The target is a ribosomal protein of the L7Ae/L30e/S12e/Gadd45 family from Thermoanaerobacteraceae. Its site combines helices with a short strand and offers both nonpolar side chains and hydrogen-bonding groups.

Target sequence: MNKFYSMLGLCRKAGKLLAGSLGVEKGVVSLKVCLVIISTDASDNTKKKFINLCNSKSIPYLIVGNKEDIGKSIGKGDTAVIGITDVNLSNKLIIEAEEVLTNGGE

The binder is a 118-residue nanobody that starts from this sequence: EVQLVESGGGLVQPGGSLTLSCAASGFIDDNYRLAWYRQAPGKKRELVAAILGRDFTAYMDSVKGRFTISRDNAKNSVYLQMNSLRAEDTAVYYCARRSLILSRDDSWGQGTLVTVSS

The predicted pose of the binder on its target:
């Protein structure tokens, strides 16, 4: 998880990250977002909203991390939803998330 | 319960190609992450390629441009086309169906060996 969260910070610094439900929703609708990350502790309504939205726009999503750690990684308070606007950074985040889950990154 | 069975591994020369196949006993629709992993002797299992949603693919840097992950939902199958194979690609390759929401719903195959050698 540490590499995953560090990479979120890099995405924010590179200007390739949208944070929060309203910003991410707008980015998905305008097709600026390549990957949506939903925290595991997001509300059921938030999860359903973004899963449906991403499916309707054929945008991949991951349900990973928690609001507190995601927020800390990007210098914000608790953050339930993120959008990544860069394809290469999205690729790297997917790889990191999968490796963490496979190799016991807690 | 979903069973995953890999096939298509074997011995191949450097520069050669192989297609790995993974047959699933259940759905592999858009709600699952489908992936190929590999593990060389003495090394950690590493993600090779993944499909998320309908068509988003992700690859580890060392295979990008050489490997292509794909799926056929009608056949409940996942494939890994491996081109320009190198000795470093030698490993046991595993197919996986993953769900981040329900980690207990993760399924793994038994693996298929790929050996790249002169």
């Amino acid at each position: 998880m540490n590499k995953f969260y560090s990479m979120l910070g890099l995405c924010r610094k590179a200007g390739k990250l949208l944070a929060g439900s309203l910003g991410v929703e707008k980015g998905v609708v305008s097709l600026k977002v390549c990957l949506v990350i939903i925290s595991t502790d997001a509300s059921d309504n938030t999860k359903k909203k973004f899963i449906n939205l991403c499916n309707s726009k054929s945008i991949p999503y991951l349900i990973v991390g928690n609001k507190e750690d995601i927020g800390k990684s990007i210098g914000k308070g608790d953050t339930a939803v993120i959008g990544i606007t860069d394809v290469n950074l999205s690729n790297k985040l997917i790889i990191e998330a999968e490796e963490v889950l496979t190799n016991g990154g807690e | 319960e979903v069973q995953l069975v890999e096939s298509g591994g074997g011995l191949v020369q450097p520069g050669g190609s192989l297609t790995l196949s993974c047959a699933a006993s259940g759905f592999i629709d858009d709600n699952y992450r489908l992936a190929w992993y590999r593990q060389a002797p003495g090394k950690k299992r590493e993600l090779v390629a993944a499909i998320l949603g309908r068509d988003f693919t992700a690859y580890m840097d060392s295979v990008k441009g050489r490997f292509t992950i794909s799926r056929d939902n009608a056949k409940n199958s996942v494939y890994l086309q491996m081109n320009s194979l190198r000795a470093e690609d030698t490993a046991v390759y595993y197919c996986a169906r993953r769900s981040l929401i329900l980690s207990r719903d993760d399924s793994w195959g038994q693996g298929t060996l790929v050996t790249v050698s002169s």

All structures and binding effects described here are predictions, and none has been measured. Numbering runs sequentially along each chain and follows no antibody scheme. Each mutant is built on, and compared with, the best design so far, called the working design.

The first mutant is A58H+R98N+L100V. Binder A58 rests on target N91 and I94, and binder L100 grazes target L62 and I63. Binder R98 forms a salt bridge to target E98 and also contacts target L101 and T102. For this mutant, predicted binding is lower. No reliable pose emerges; losing the salt bridge is a plausible cause, but the three effects cannot be separated.

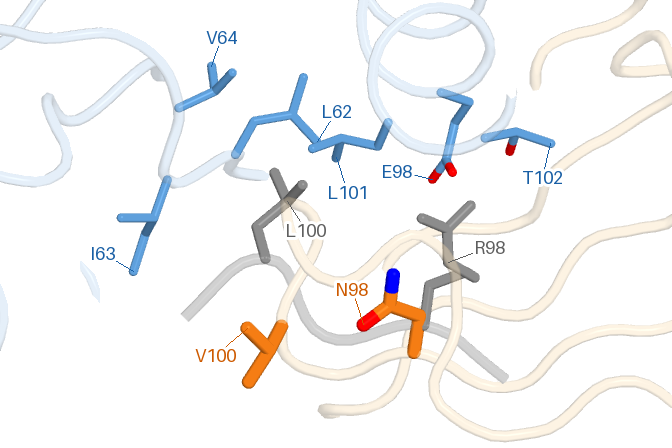
L100V and R98N on the earlier pose near target L62, I63, E98 and T102, with old side chains gray, new ones orange and target residues blue. Dashes in these pictures mark polar contacts in a single prediction; the text goes by what most predictions agree on, which may be fewer bonds.

N31R+L52H alters CDR1, where N31 brushes target N55 and Y61, and CDR2, where L52 lies against target P60, L62 and I94. The mutant should bind less avidly than the working design. Its placement is uncertain, though polar histidine may suit that nonpolar patch poorly.

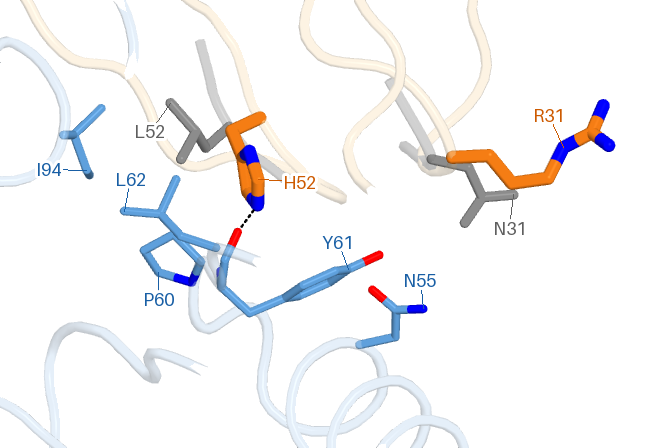
L52H and N31R with target N55, P60, Y61, L62 and I94.

S99N+D105I replaces two CDR3 residues that have no lasting contact with the target. Predicted binding is greatly improved, and this becomes the working design. N99 still lacks a steady partner, and I105 only grazes target T102. Elsewhere, binder D30 gains target N55 and binder F56 gains target V87 and S90, while binder R33 and L52 leave target L62. The benefit may be indirect, perhaps through loop shape, and cannot be assigned to either change alone.

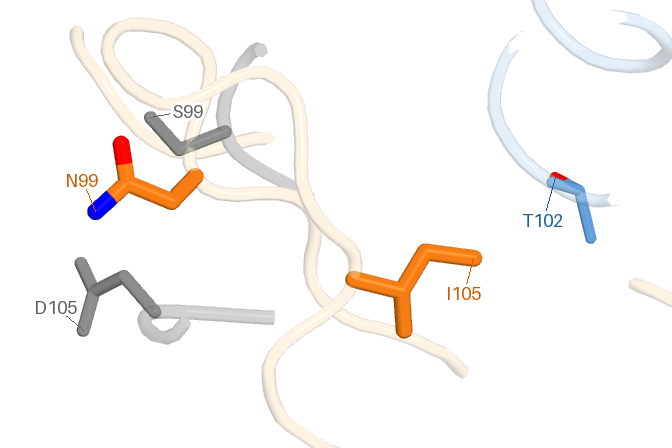
D105I and S99N near target T102, with the old binder laid onto the new pose.

R54T replaces a CDR2 arginine that leans on target S58 and hydrogen-bonds to it. Under this change, the interface is expected to become much weaker. Threonine keeps no steady target contact, probably because it is too short to reach.

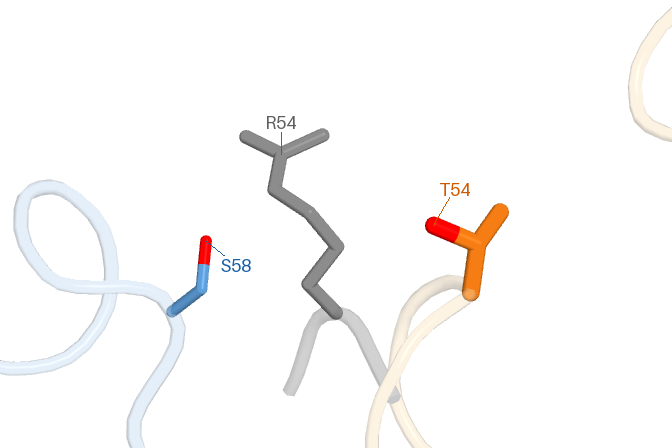
R54T beside target S58.

In N31V+F56Y, the original asparagine hydrogen-bonds to target N55 and Y61, and the phenylalanine sits among target P60, V87, S90, N91 and I94. With both introduced, computed affinity falls sharply, and no dependable pose is found. Valine cannot make those side-chain hydrogen bonds, and tyrosine's hydroxyl may be hard to bury.

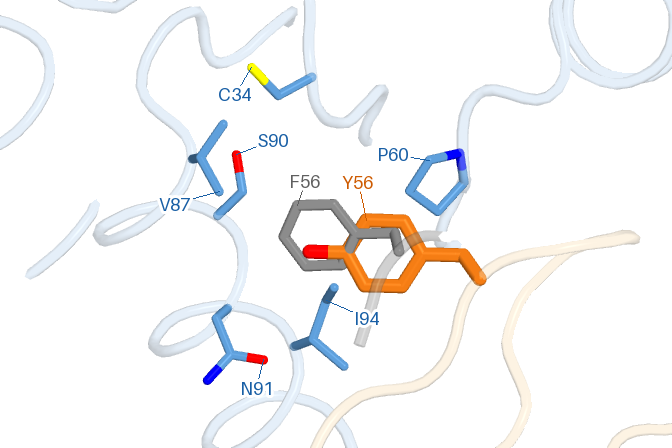
F56Y among target P60, V87, S90, N91 and I94.

D30M+S103K+I105L changes an aspartate lying against target N55, a serine hydrogen-bonded to the backbone of target I63, and an isoleucine grazing target T102. The mutant's predicted affinity decreases greatly. Its pose is unresolved, but a long lysine seems unlikely to reproduce serine's close approach to the strand.

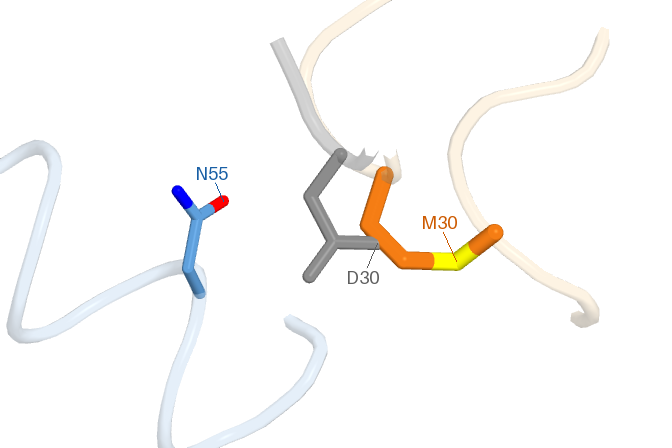
D30M near target N55, laid onto the earlier pose.

R54N+F56R replaces the arginine at target S58 and the ring that covers target P60 and I94. For this pair, modelled binding is much lower, with no settled pose. Shortening position 54 has already proved costly, and a charge in the ring's largely nonpolar seat probably adds to the loss.

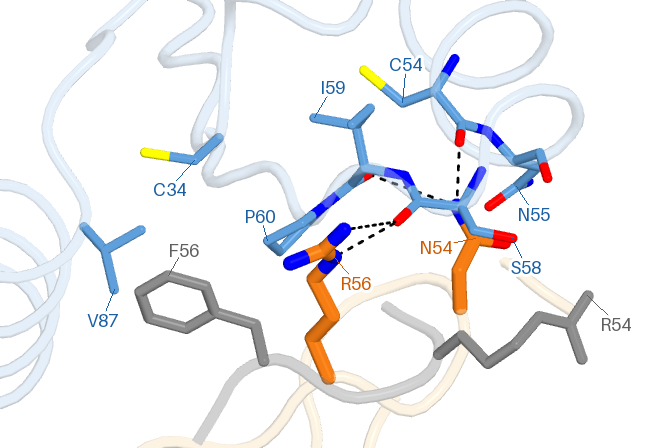
F56R and R54N with target C34, N55, S58, P60 and V87.

In R33E+L52F+I101V, the old arginine forms a salt bridge to target E98, the leucine contacts target P60 and I94, and the isoleucine skims target I51, Y61 and I63. The mutant should bind more avidly than the working design, and takes its place. Binder F52 adds target L62, binder V101 settles on target I51, and binder R54 loses target S58, so that contact is not always required. Binder E33 sits near the like charge of target E98, which would ordinarily be unfavorable. The contacts do not identify which change helps.

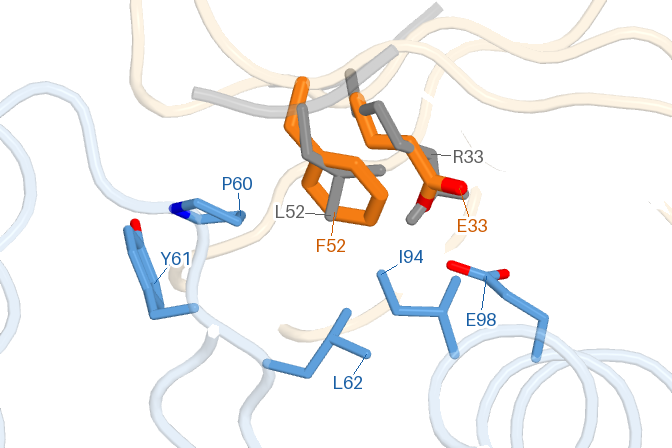
L52F and R33E with target P60, L62, I94 and E98.

D30N+Y59D+L100H involves, respectively, a contact with target N55, a backbone hydrogen bond to target N91, and packing against target Y61. Predicted binding is severely impaired, and the binder cannot be placed reliably. Exchanging tyrosine and leucine for more polar residues may disturb both loop support and packing.

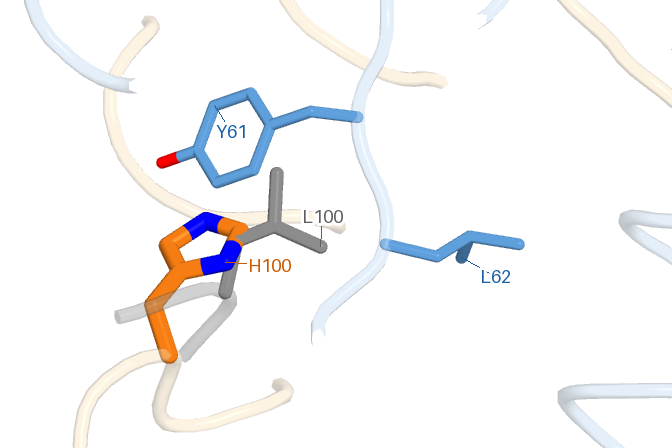
L100H beside target Y61 and L62.

L100M+S103Y changes two CDR3 residues along the target strand, the leucine on Y61 and the serine on I63. The modelled interface becomes much weaker. No clear pose results; tyrosine retains a hydroxyl, but probably holds it too far out to replace serine's hydrogen bond.

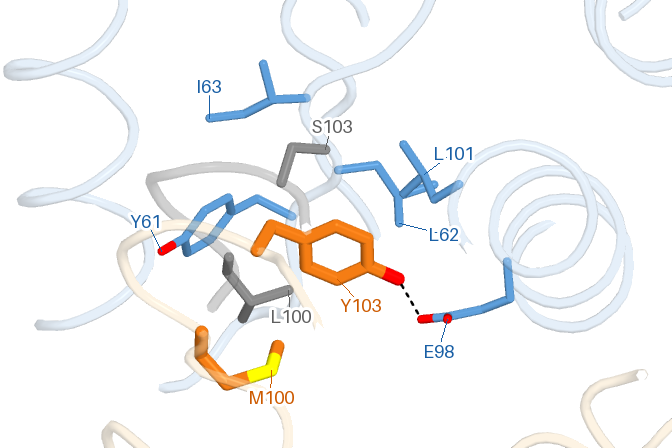
S103Y and L100M with target Y61, L62, I63, E98 and L101.

F52V+A58D+S103V replaces a ring on target P60, L62 and I94, an alanine on target N91 and I94, and the serine at target I63. With these introduced, predicted affinity falls steeply and the pose is uncertain. Reduced packing, a charge beside target I94 and a missing hydroxyl could each contribute.

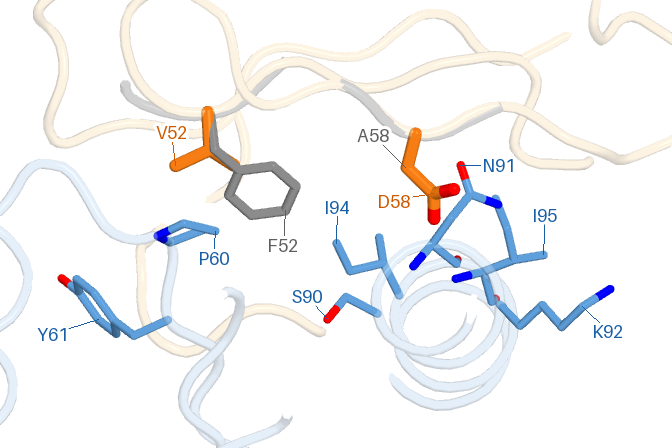
F52V and A58D on the earlier pose, near target P60, N91, I94 and I95.

R98Q+L100M+V101I exchanges the arginine paired with target E98 and the side chains resting on target Y61 and I51. The mutant's computed affinity decreases greatly, leaving no trustworthy pose. Neutral glutamine cannot form the salt bridge, although methionine at binder position 100 is also a suspect.

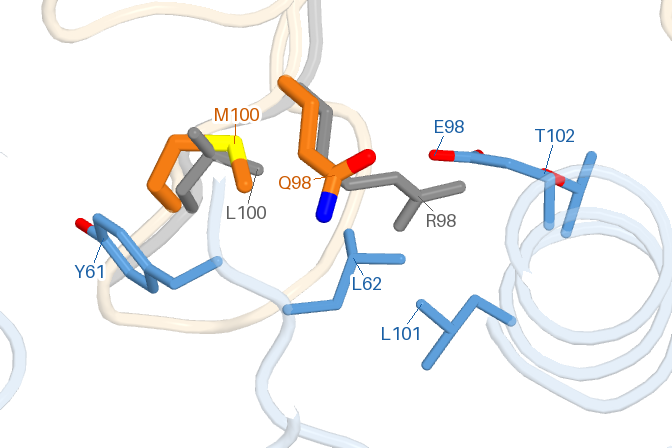
L100M and R98Q on the earlier pose, near target Y61, E98, L101 and T102.

In D30T+E33K+A58N, the original residues lie at target N55, near target E98, and against target N91 and I94, respectively. For this mutant, predicted binding is much lower. The pose shifts: binder T30 hydrogen-bonds to target N55 and I59, and binder K33 forms a salt bridge to target E98. However, binder N58 has no steady contact, binder N31 loses its hydrogen bonds, and binder Y37 loses its bond to target E98. The attractive new contacts apparently fail to repay those lost.

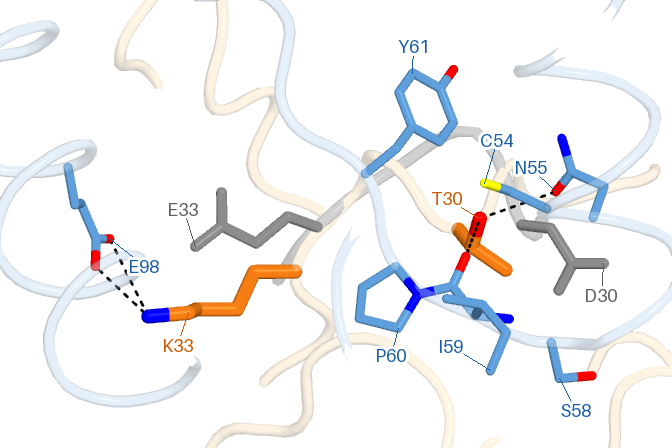
D30T and E33K with target N55, S58, I59 and E98.

N31R+E33H+R98K changes the asparagine bonded to target N55 and Y61, the glutamate near target E98, and the arginine paired with that same residue. The mutant should bind far less avidly than the working design. Its pose is undetermined. Lysine keeps the charge but may lack arginine's reach, while arginine may be too large for position 31.

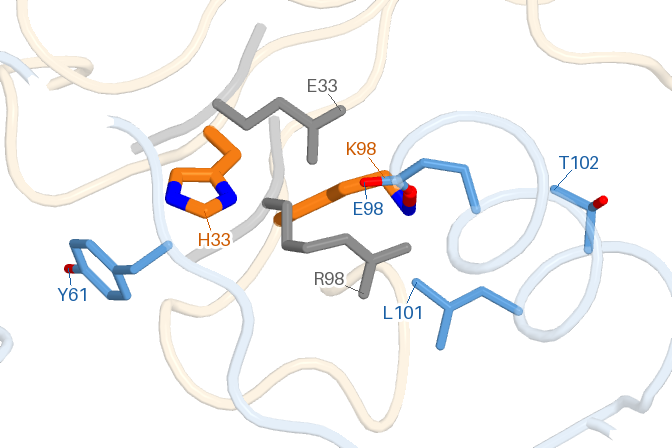
R98K and E33H with target Y61, E98, L101 and T102.

S103R alters only the serine that touches target I63 and hydrogen-bonds to its backbone. Predicted binding is severely impaired, with no reliable pose. A small hydrogen-bonding side chain seems to be needed here, which fits the losses in mutants carrying lysine, tyrosine or valine at this position.

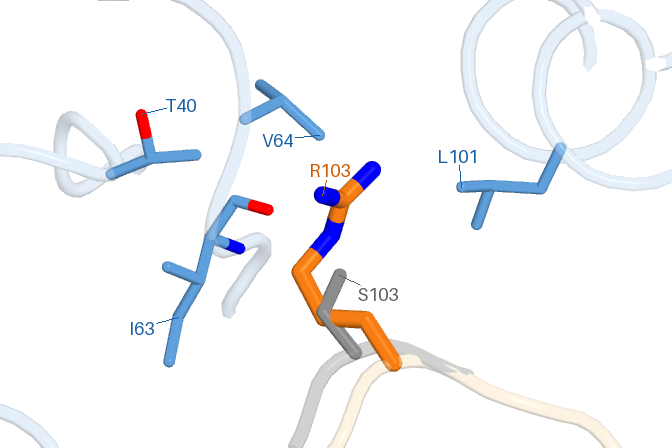
S103R with target T40, I63, V64 and L101.

F52L restores leucine in place of the ring on target P60, L62 and I94. The interface is expected to become stronger, and this mutant is now the working design. Leucine gives up target L62, but binder F56 regains target V87 and S90, and binder Y37 trades target T102 for closer packing on target E98. The smaller residue may let its neighbors seat better.

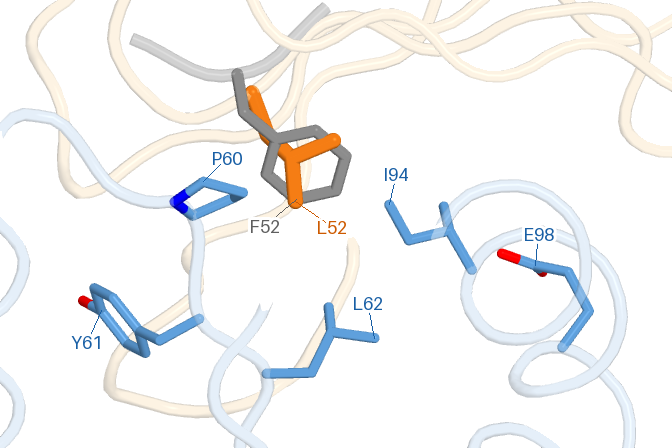
F52L with target P60, Y61, L62, I94 and E98.

V101I adds one carbon to the valine resting on target I51. With it introduced, predicted affinity holds about steady, and the working design keeps valine. Isoleucine only skims target I51, Y61 and I63, yet seems tolerated. Since positions 52 and 101 are both back to their starting residues in this mutant, R33E is the likely source of the gain from R33E+L52F+I101V. Its contacts do not explain why.

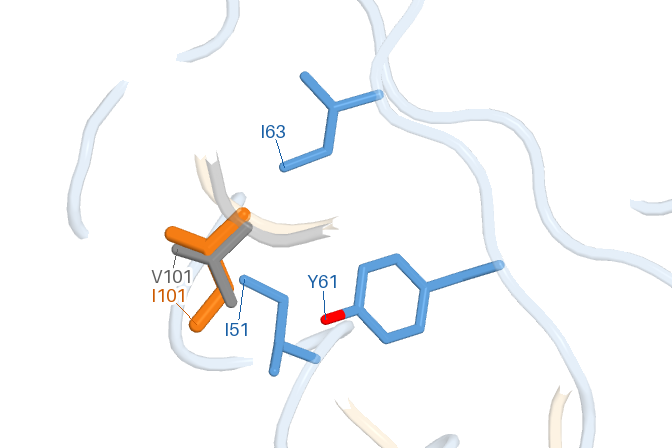
V101I with target I51, Y61 and I63.

T57K+A58Q changes a CDR2 threonine that brushes target N91 and the alanine tucked against target N91, I94 and I95. The mutant's predicted affinity decreases greatly, and no convincing pose remains. Every mutant with a larger residue at binder position 58 has fared worse, suggesting little room, though none tests it alone.

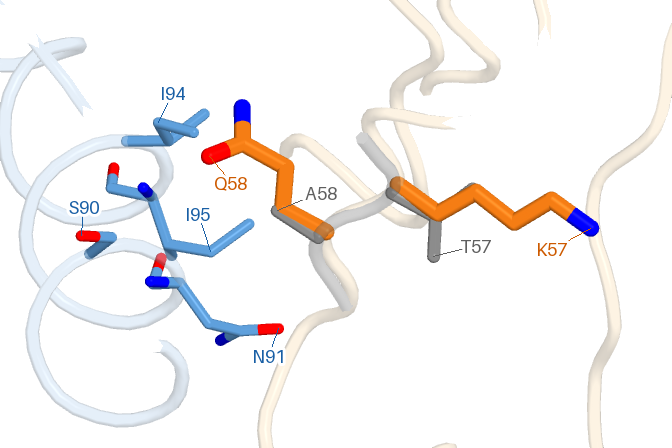
A58Q and T57K on the earlier pose, near target S90, N91, I94 and I95.

L52F+V101W+L102Y enlarges the leucine on target P60 and I94, the valine on target I51, and a CDR3 leucine with no steady partner. For this mutant, modelled binding is much lower. Binder F52 adds target L62, binder W101 reaches target K47, K48 and I51, and binder Y102 stays unengaged. Meanwhile, binder N31 loses its bond to target Y61 and binder F56 loses target V87. L52F probably explains part of the loss, because its reversal alone was favorable.

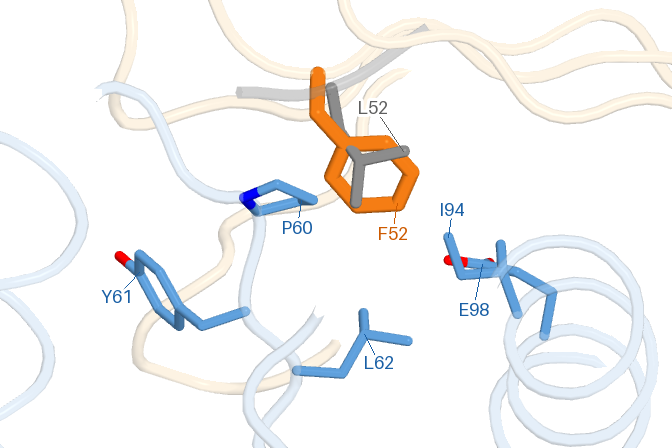
L52F with target P60, Y61, L62, I94 and E98.

The best design overall carries R33E+S99N+I101V+D105I and is predicted to bind far better than the start.

Final sequence: EVQLVESGGGLVQPGGSLTLSCAASGFIDDNYELAWYRQAPGKKRELVAAILGRDFTAYMDSVKGRFTISRDNAKNSVYLQMNSLRAEDTAVYYCARRNLVLSRIDSWGQGTLVTVSS

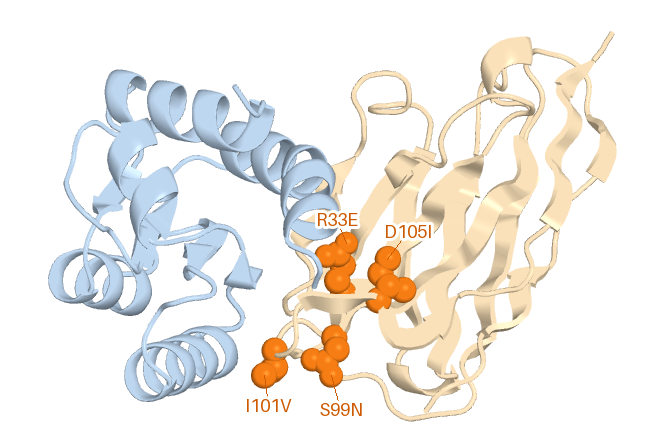
The final complex, with the target pale blue, the binder pale orange and side chains that differ from the start as orange spheres.

Against this target, the predictions favor a closely fitted nonpolar CDR2: leucine at 52, phenylalanine at 56 and a small alanine at 58, together covering target P60, V87, I94 and I95. Moderately sized aliphatic residues at binder positions 100 and 101 extend the packing to target Y61 and I51, with valine or isoleucine acceptable at 101.

Around this core, they favor polar side chains of the appropriate length: binder N31 for target N55 and Y61, binder R54 near target S58, binder R98 for target E98, and binder S103 for the backbone of target I63. Framework Y37, L47 and D61 also make contacts but were never varied. The binder's N99 and I105 as a pair, and apparently E33, are favored for reasons the direct contacts leave unclear.

The predictions argue against threonine at binder position 54, arginine at 103 and phenylalanine at 52, each tested alone. Combined changes also caution against polarity at 56, bulk at 58 and replacing the arginine at 98. Added contacts are a poor guide here when they come at the expense of the existing fit.